# Shaping an antibody interface on a carrier domain

The target is a carrier domain-containing protein from a Pyrinomonadaceae bacterium, possibly just one domain of it. The site is a mostly helical, glutamate-rich surface, and the binder is an antibody Fv.

Target sequence: MGLDIVELFMAFEERFGIEIPDKDASELYTPRRVTDYVWNKVASEGMTREQVAAIVREVIIEERGITDFSDDSHFVDDMNMD

Starting binder: VH: QVQLVQSGAEVKKPGSSVKVSCKASGGSISVSTISWVRQAPGQGLEWMGWIMLLLDQDNYAQKFQGRVIITADESSNTAYMELNSLKSEDTAVYYCAKILQTGIIGGKILHAGIMAIWGQGTMVTVSS VL: DIVLTQTPLSLPVSLGDQASISCRSSQSLLDSNGNNYLHWYLQKPGQSPKLLIYKASNRASGVPDRFSGSGSGTDFTLKISRVEAEDLGVYFCSQSLKPSGITFGAGTKLELK

Structure prediction before any mutation:
Amino acid sequence: MGLDIVELFMAFEERFGIEIPDKDASELYTPRRVTDYVWNKVASEGMTREQVAAIVREVIIEERGITDFSDDSHFVDDMNMD
Amino acid sequence: QVQLVQSGAEVKKPGSSVKVSCKASGGSISVSTISWVRQAPGQGLEWMGWIMLLLDQDNYAQKFQGRVIITADESSNTAYMELNSLKSEDTAVYYCAKILQTGIIGGKILHAGIMAIWGQGTMVTVSS
Amino acid sequence: DIVLTQTPLSLPVSLGDQASISCRSSQSLLDSNGNNYLHWYLQKPGQSPKLLIYKASNRASGVPDRFSGSGSGTDFTLKISRVEAEDLGVYFCSQSLKPSGITFGAGTKLELK
């Protein structure tokens, strides 16, 4: 993983109080995949998928300063992260 | 870039109220945690409270409980701080700030994070 | 409330000096995740505060490497290796360990001798 991706995933881990091992992170190359992963870990704690998705999007905006992306945008290919 | 732009300076009489606005651009207020901090002339920084609409959570400093109301309006992308029953010692510059790196566990904010993005400040003068 | 005590309250310097500012917390700011929720802000005259250091030792974007933070638990230090004119102002430490109370130190005024 490039430094941009490592920093982004560290931000997700910290934001949600979870660990995302590197082998799991390699499968999480879109906002949708991150949202589903995180929600699977935090749903029992009362968070809705919609709340998780909104926060995932906010973390990406805060870390990268981009707003023109969809849930299916690839971090590397479509959002120029490396 | 997220930017926060606050309403203009105000002069108020004791016993009245003030409502300062903080308009966000480059991000949504509803998913942001917005903090309010004030600074009396020549004095240090004093935290007042924060709000996060998405999680329907807020916290207030004990000193301001009962006098301060912090709100946010998603449709105008604006946060507000209202301070009631003004006294001369409430003369201060009032800042809004966006908190980054808020920790969330169990759907609740666990760590308040860092105040990385600040508004320009709003001077509120309370005088007879 | 978590009380932060800064020392000194005033720090006169000459340009090019090293400066060191202490912040002591009434409670540990180290969380089980290994982070210290202690931050440093600089406020220049007539300006909003600006974040310098977060989580004890991480420089915020655009902050020169002459600024460094260290410490853990209850004792923290901000160092400036070579003071420049733009570094003058008031330095505040702040803690955000719990959502119920963000607190600040009283501030340290870094000023020319």

All structures and outcomes here are computed predictions, and none has been confirmed by experiment. Each variant is compared with the parent sequence, meaning the best design so far. Numbering runs sequentially along each chain, with binder residues marked heavy or light.

## The heavy-chain loops

Problem: What is the net effect on binding of changing heavy Leu100 to Trp and heavy Thr102 to His?

Solution: A predicted loss. In the parent, these CDR-H3 residues lie against target Glu62 and hydrogen-bond through the backbone to target Arg15, respectively. The variant cannot be placed reliably, perhaps because the rings crowd the loop.

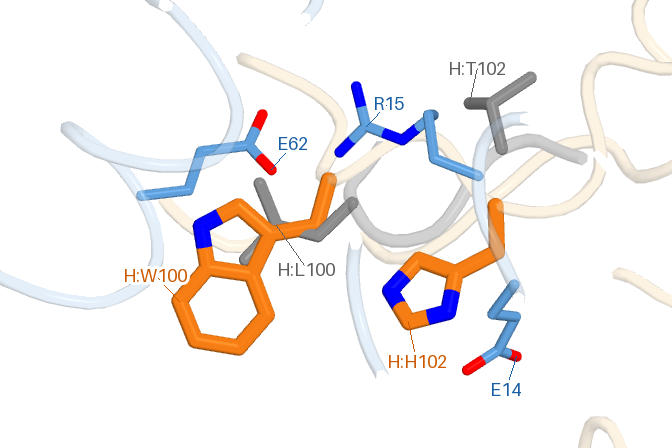
Heavy Leu100 to Trp and Thr102 to His near target Glu14, Arg15 and Glu62, with old side chains gray, new ones orange and target residues blue. Dashes in these pictures mark polar contacts in a single prediction; the description keeps to bonds found in a majority of the models.

Problem: Would the binder bind better or worse after changing heavy Leu55 to Ile and heavy Gly107 to His?

Solution: Worse, the prediction suggests. Originally, the CDR-H2 leucine rests on target Gln51 and the glycine grazes target Glu45 and Met47. No dependable pose emerges, so either altered branching or added bulk could be responsible.

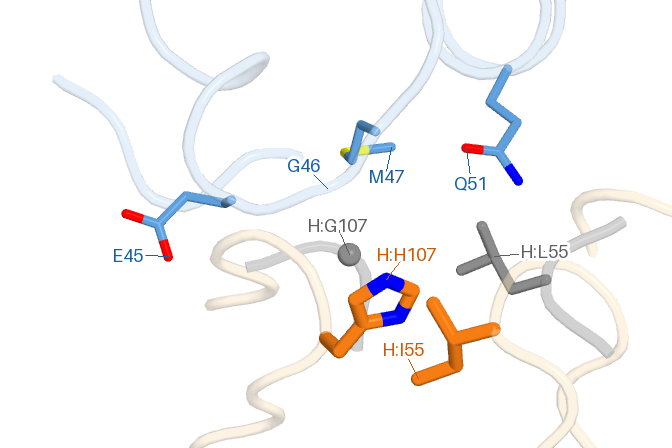
Heavy Leu55 to Ile and Gly107 to His near target Glu45, Met47 and Gln51.

Problem: Does changing heavy Leu100 to Pro and light Asp31 to Ser give a tighter or looser binder?

Solution: Looser, as modelled, with an uncertain pose. The aspartate has no lasting target contact to lose. Proline may distort CDR-H3 where leucine meets target Glu62.

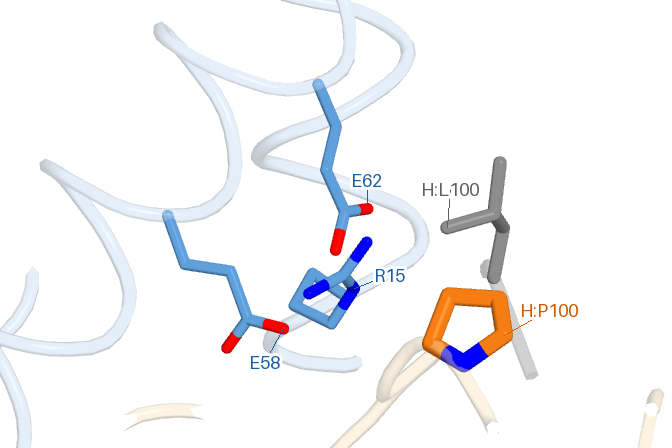
Heavy Leu100 to Pro near target Arg15, Glu58 and Glu62.

Problem: With heavy Val31 to Ala and heavy Leu54 to Ser, would the binder hold the target more firmly?

Solution: No, less firmly by prediction. The valine covers target Ala54 and Glu58. The leucine covers target Gln51, Ala54 and Ile55, and its backbone hydrogen-bonds to that glutamine. The variant's placement is unclear, but smaller side chains probably sacrifice nonpolar packing.

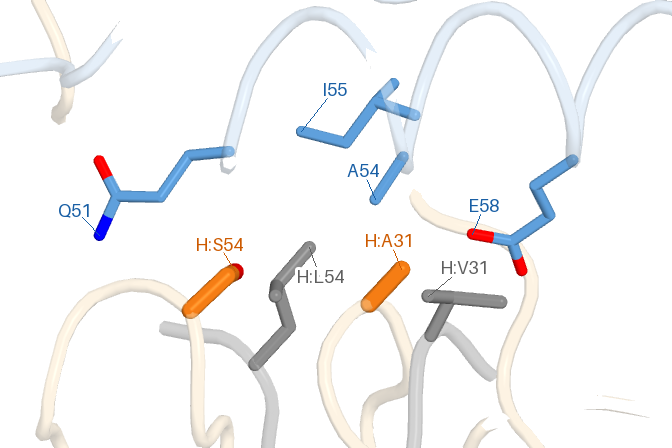
Heavy Val31 to Ala and Leu54 to Ser near target Gln51, Ala54, Ile55 and Glu58.

Problem: How do heavy Leu55 to Phe and light Tyr37 to Phe rate for binding?

Solution: Most likely harmful, by computation. A rigid ring replaces the leucine on target Gln51, and a hydroxyl disappears near target Glu14. Without a reliable pose, the cause stays open.

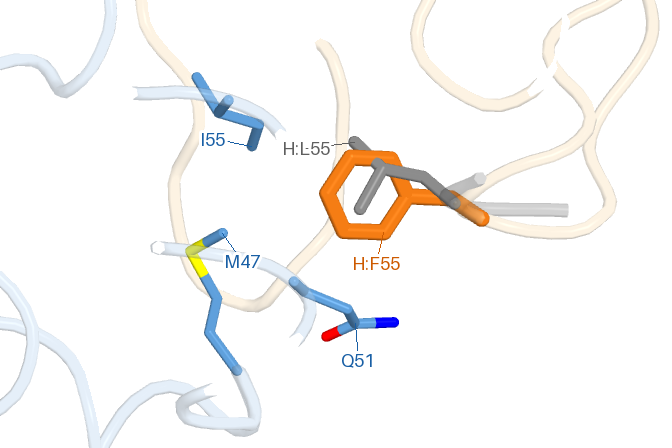
Heavy Leu55 to Phe near target Met47, Gln51 and Ile55.

## CDR-H3 and the neighboring light chain

Problem: Where does the variant with heavy Gly103 to Gln and light Tyr37 to Trp land relative to the parent sequence?

Solution: Above it in the prediction, so it becomes the parent. Glycine only brushes target Glu14 and Arg15, whereas glutamine hydrogen-bonds to the backbone of target Glu14. That bond is the likelier cause, since tryptophan, like tyrosine, hardly reaches the target.

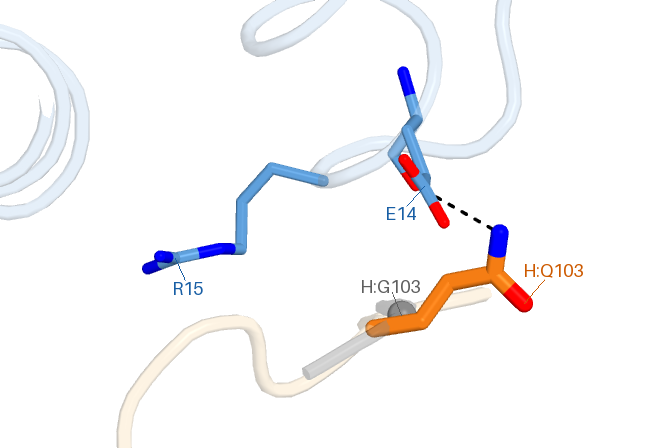
Heavy Gly103 to Gln near target Glu14 and Arg15.

Problem: What is the net effect of heavy Leu100 to Arg and heavy Thr102 to Gly?

Solution: A predicted gain in binding, and both changes carry forward. Arginine trades leucine's packing on target Glu62 for a salt bridge with target Glu63, which plausibly suits this acidic helix. Glycine keeps the backbone bond to target Arg15, and heavy Gln101 adds another.

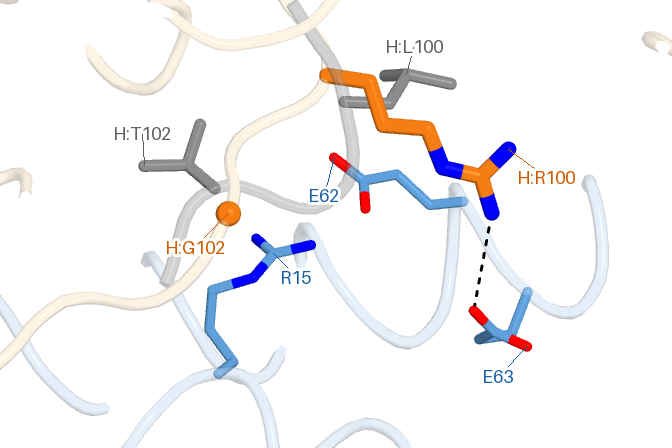
Heavy Leu100 to Arg and Thr102 to Gly near target Arg15, Glu62 and Glu63.

Problem: Would binding be better or worse after heavy Gly26 to Phe and light Asn35 to Gln?

Solution: Neither; it is predicted to be similar, and the parent stays. Two glancing contacts develop: phenylalanine settles on target Thr67, and glutamine hydrogen-bonds to target Glu14. Heavy Leu55 leaves target Gln51, however, possibly cancelling the gains.

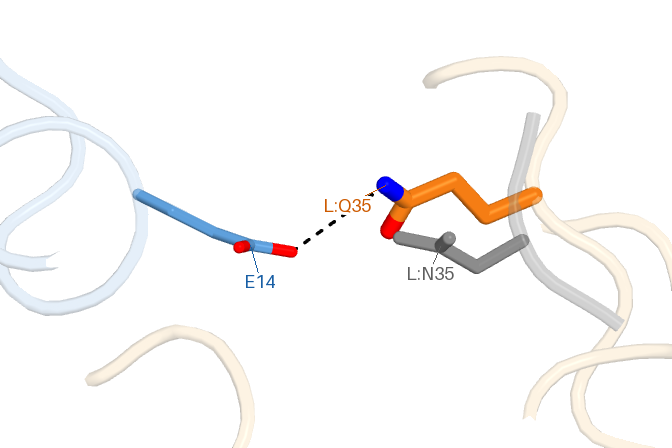
Light Asn35 to Gln near target Glu14.

Problem: Is the variant with heavy Leu55 to Pro, heavy Ile104 to Ala and heavy Gly106 to Asp a tighter or looser binder?

Solution: Much looser, as modelled, and the pose shifts. Proline loses leucine's contact with target Gln51. Alanine loses isoleucine's packing and backbone bond with target Arg15. Aspartate lacks glycine's backbone bond to target Glu45, which may repel it.

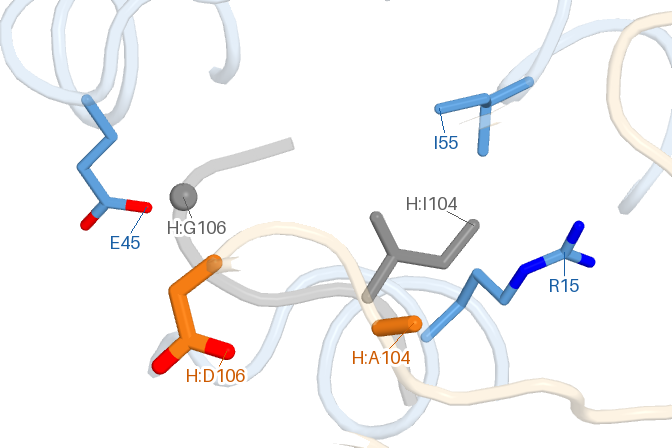
Heavy Ile104 to Ala and Gly106 to Asp near target Arg15, Glu45 and Ile55.

Problem: With heavy Leu53 to Ser, heavy Gln101 to Ile and light Trp37 to Tyr, would the binder hold on more firmly?

Solution: Yes, by prediction, and all three changes are kept. Isoleucine retains the backbone bond to target Arg15, adds one to target Glu62, and lies against target Glu58 and Glu62, probably along their nonpolar stems. The serine and restored tyrosine have little or no target contact, so isoleucine is the likeliest contributor.

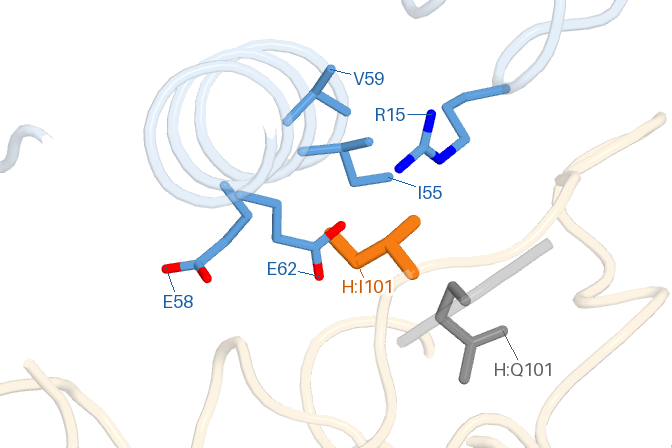
Heavy Gln101 to Ile near target Arg15, Glu58 and Glu62.

Problem: How do heavy Arg100 to Val and light Lys98 to Arg rate for binding?

Solution: Very harmful, most likely, by computation. Valine still touches target Glu62 but forfeits the salt bridge to target Glu63, and heavy Ile101 loses contacts. Light position 98 stays off the target. The bridge apparently outweighs heavy Arg100's closeness to the like-charged target Arg15.

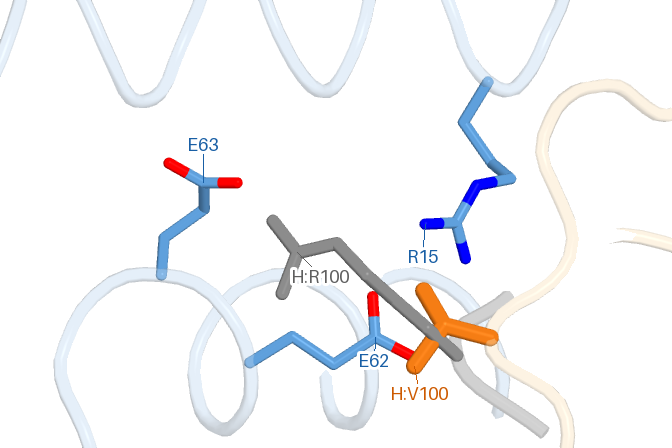
Heavy Arg100 to Val near target Arg15, Glu62 and Glu63.

## In and around CDR-H1 and CDR-H2

Problem: Where does the variant with heavy Met52 to Phe, heavy Asp58 to Glu and light Asp31 to His land?

Solution: Below the parent sequence in the prediction. None of these positions holds the target before or after. Heavy Leu55 slips off target Ile55, but the contacts do not explain why.

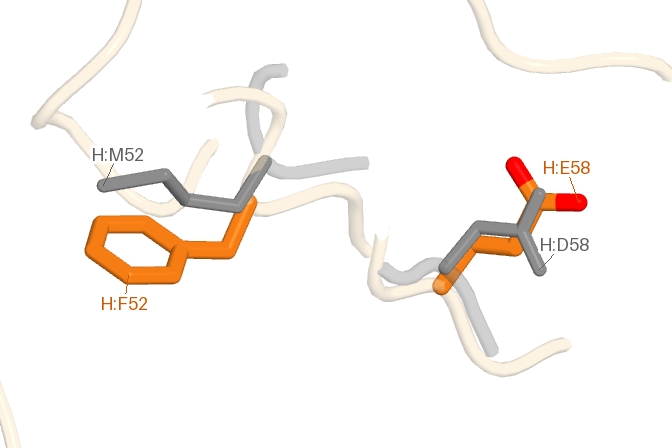
Heavy Met52 to Phe and Asp58 to Glu, with no target residue close enough to draw.

Problem: What is the net effect of heavy Ser32 to Lys and heavy Gln57 to Asn?

Solution: A large predicted loss in binding. Neither position has a steady contact in parent or variant. Yet heavy Leu54 and Leu55 both lose packing on target Gln51, suggesting an indirect disturbance of CDR-H2.

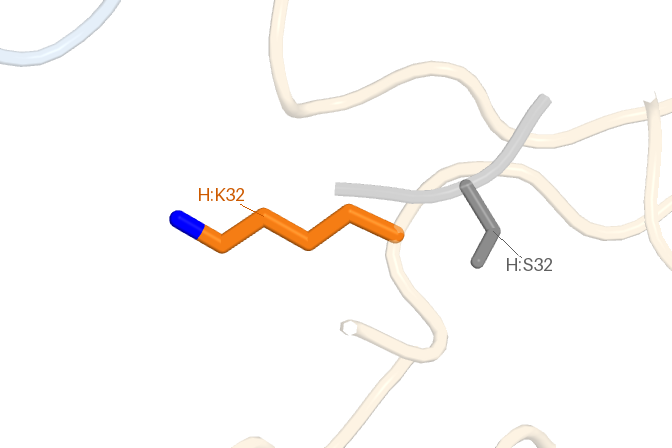
Heavy Ser32 to Lys, with no target residue close enough to draw.

Problem: Would binding be better or worse after heavy Ser32 to Lys and heavy Lys108 to Arg?

Solution: Far worse, the prediction suggests. Again neither position engages the target, but heavy Leu54 loses its hold on target Gln51 and Ile55. The lysine shared with the previous variant is the suspect, perhaps too long to fit beside CDR-H2, though it is never tested alone.

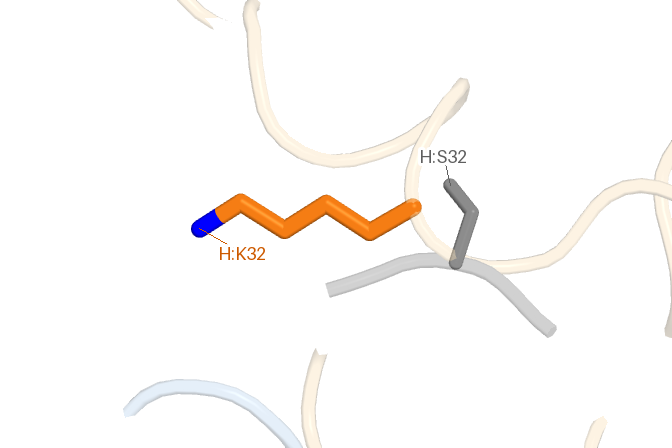
Heavy Ser32 to Lys, with no target residue near enough to appear.

Problem: Do heavy Val31 to Gln and light Lys55 to His give a tighter or looser binder?

Solution: Much looser, as modelled. Glutamine packs against target Ala54, which valine now only skims. Histidine, shorter and mostly uncharged, loses lysine's salt bridge to target Glu14, the likelier cause. Heavy Ile101 also loses its packing.

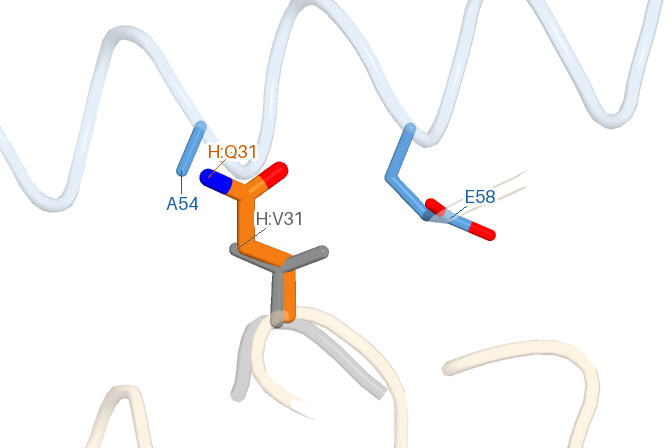
Heavy Val31 to Gln near target Ala54 and Glu58.

## The CDR-H3 stretch beside target Arg15

Problem: With heavy Gly102 to Ala and light Ala60 to Phe, would the binder hold on more firmly?

Solution: No, about as firmly by prediction, so the parent stays. Alanine, like glycine, only grazes target Arg15, and light position 60 remains off the target. Heavy Arg100 switches its salt bridge from target Glu63 to Glu62, suggesting that either partner serves.

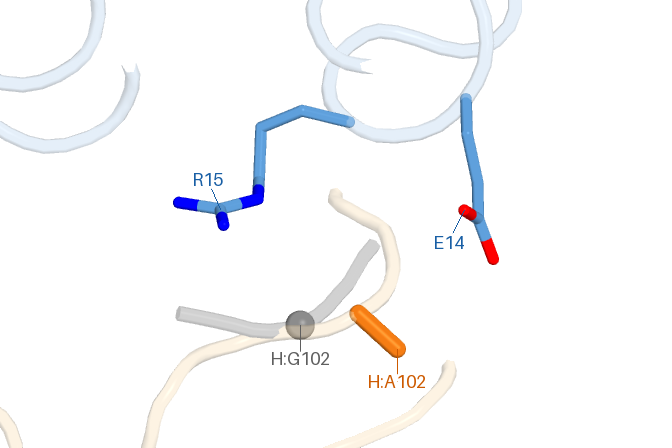
Heavy Gly102 to Ala near target Glu14 and Arg15.

Problem: How do heavy Leu54 to Arg and heavy Ile101 to Arg rate for binding?

Solution: Very harmful, most likely, by computation, and no trustworthy pose results. Both changes replace nonpolar side chains that pack on the target helix, around Ile55 and Glu58 respectively. Positive charge apparently cannot substitute for that fit, even on an acidic surface.

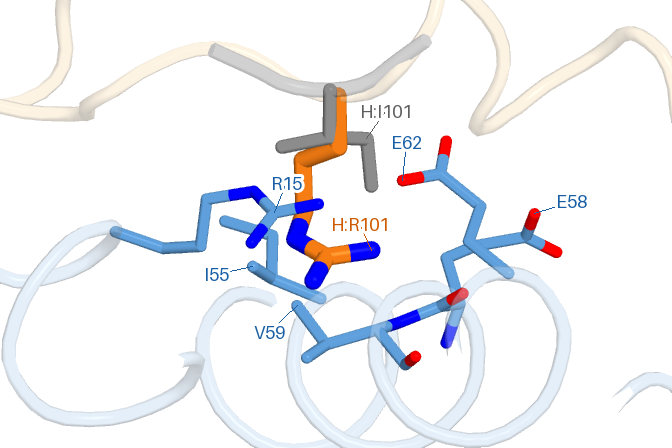
Heavy Ile101 to Arg, laid onto the parent's pose, near target Arg15, Glu58 and Glu62.

Problem: Where does the variant with heavy Met52 to Phe, heavy Gly102 to Ala and heavy Gln103 to Lys land?

Solution: Far below the parent sequence in the prediction. Lysine loses glutamine's hydrogen bond to the backbone of target Glu14, a plausible cause. The alanine, still skimming target Arg15, appeared tolerated earlier. The phenylalanine newly brushes target Ile55 and, having featured in another loss, may share the blame.

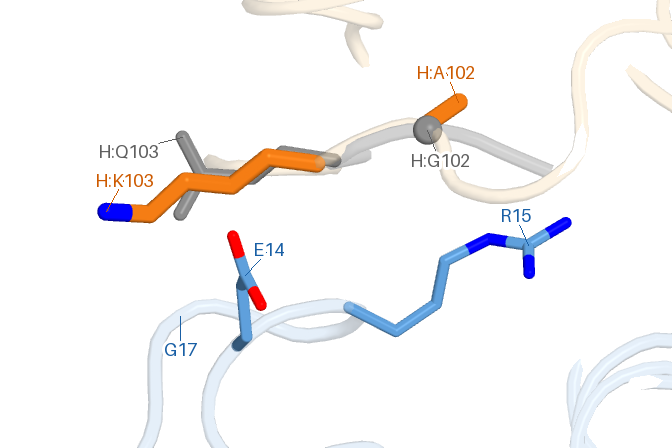
Heavy Gln103 to Lys and Gly102 to Ala near target Glu14, Arg15 and Gly17.

## What this target wants

The best design differs from the start by five heavy-chain changes: Leu53 to Ser, Leu100 to Arg, Gln101 to Ile, Thr102 to Gly and Gly103 to Gln. It is predicted to bind far better than the start, with moderate confidence in the interface.

Final binder: VH: QVQLVQSGAEVKKPGSSVKVSCKASGGSISVSTISWVRQAPGQGLEWMGWIMSLLDQDNYAQKFQGRVIITADESSNTAYMELNSLKSEDTAVYYCAKIRIGQIIGGKILHAGIMAIWGQGTMVTVSS VL: DIVLTQTPLSLPVSLGDQASISCRSSQSLLDSNGNNYLHWYLQKPGQSPKLLIYKASNRASGVPDRFSGSGSGTDFTLKISRVEAEDLGVYFCSQSLKPSGITFGAGTKLELK

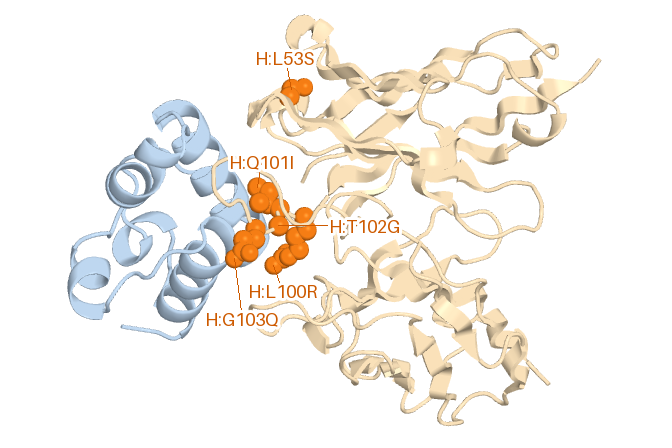
The final complex, with the target pale blue, the binder pale orange and side chains that differ from the start as orange spheres.

The predictions favor nonpolar packing along the target helix, with leucines at heavy 54 and 55 on target Gln51 and Ile55, and isoleucine at heavy 101 on target Glu58 and Glu62. They favor positive charge where it reaches a glutamate: heavy Arg100 with target Glu63, light Lys55 with target Glu14, and the unvaried heavy Lys98 with target Glu58.

Along CDR-H3, they favor a small residue at heavy 102, glutamine at heavy 103 for the target's Glu14 backbone, and intact backbone bonds from heavy Ile104 and Gly106 to target Arg15 and Glu45.

They disfavor replacing the CDR-H2 leucines, adding positive charge at heavy 32, 101 or 103, and placing an acid beside target Glu45. Because every variant combines changes, each single-position preference remains an inference.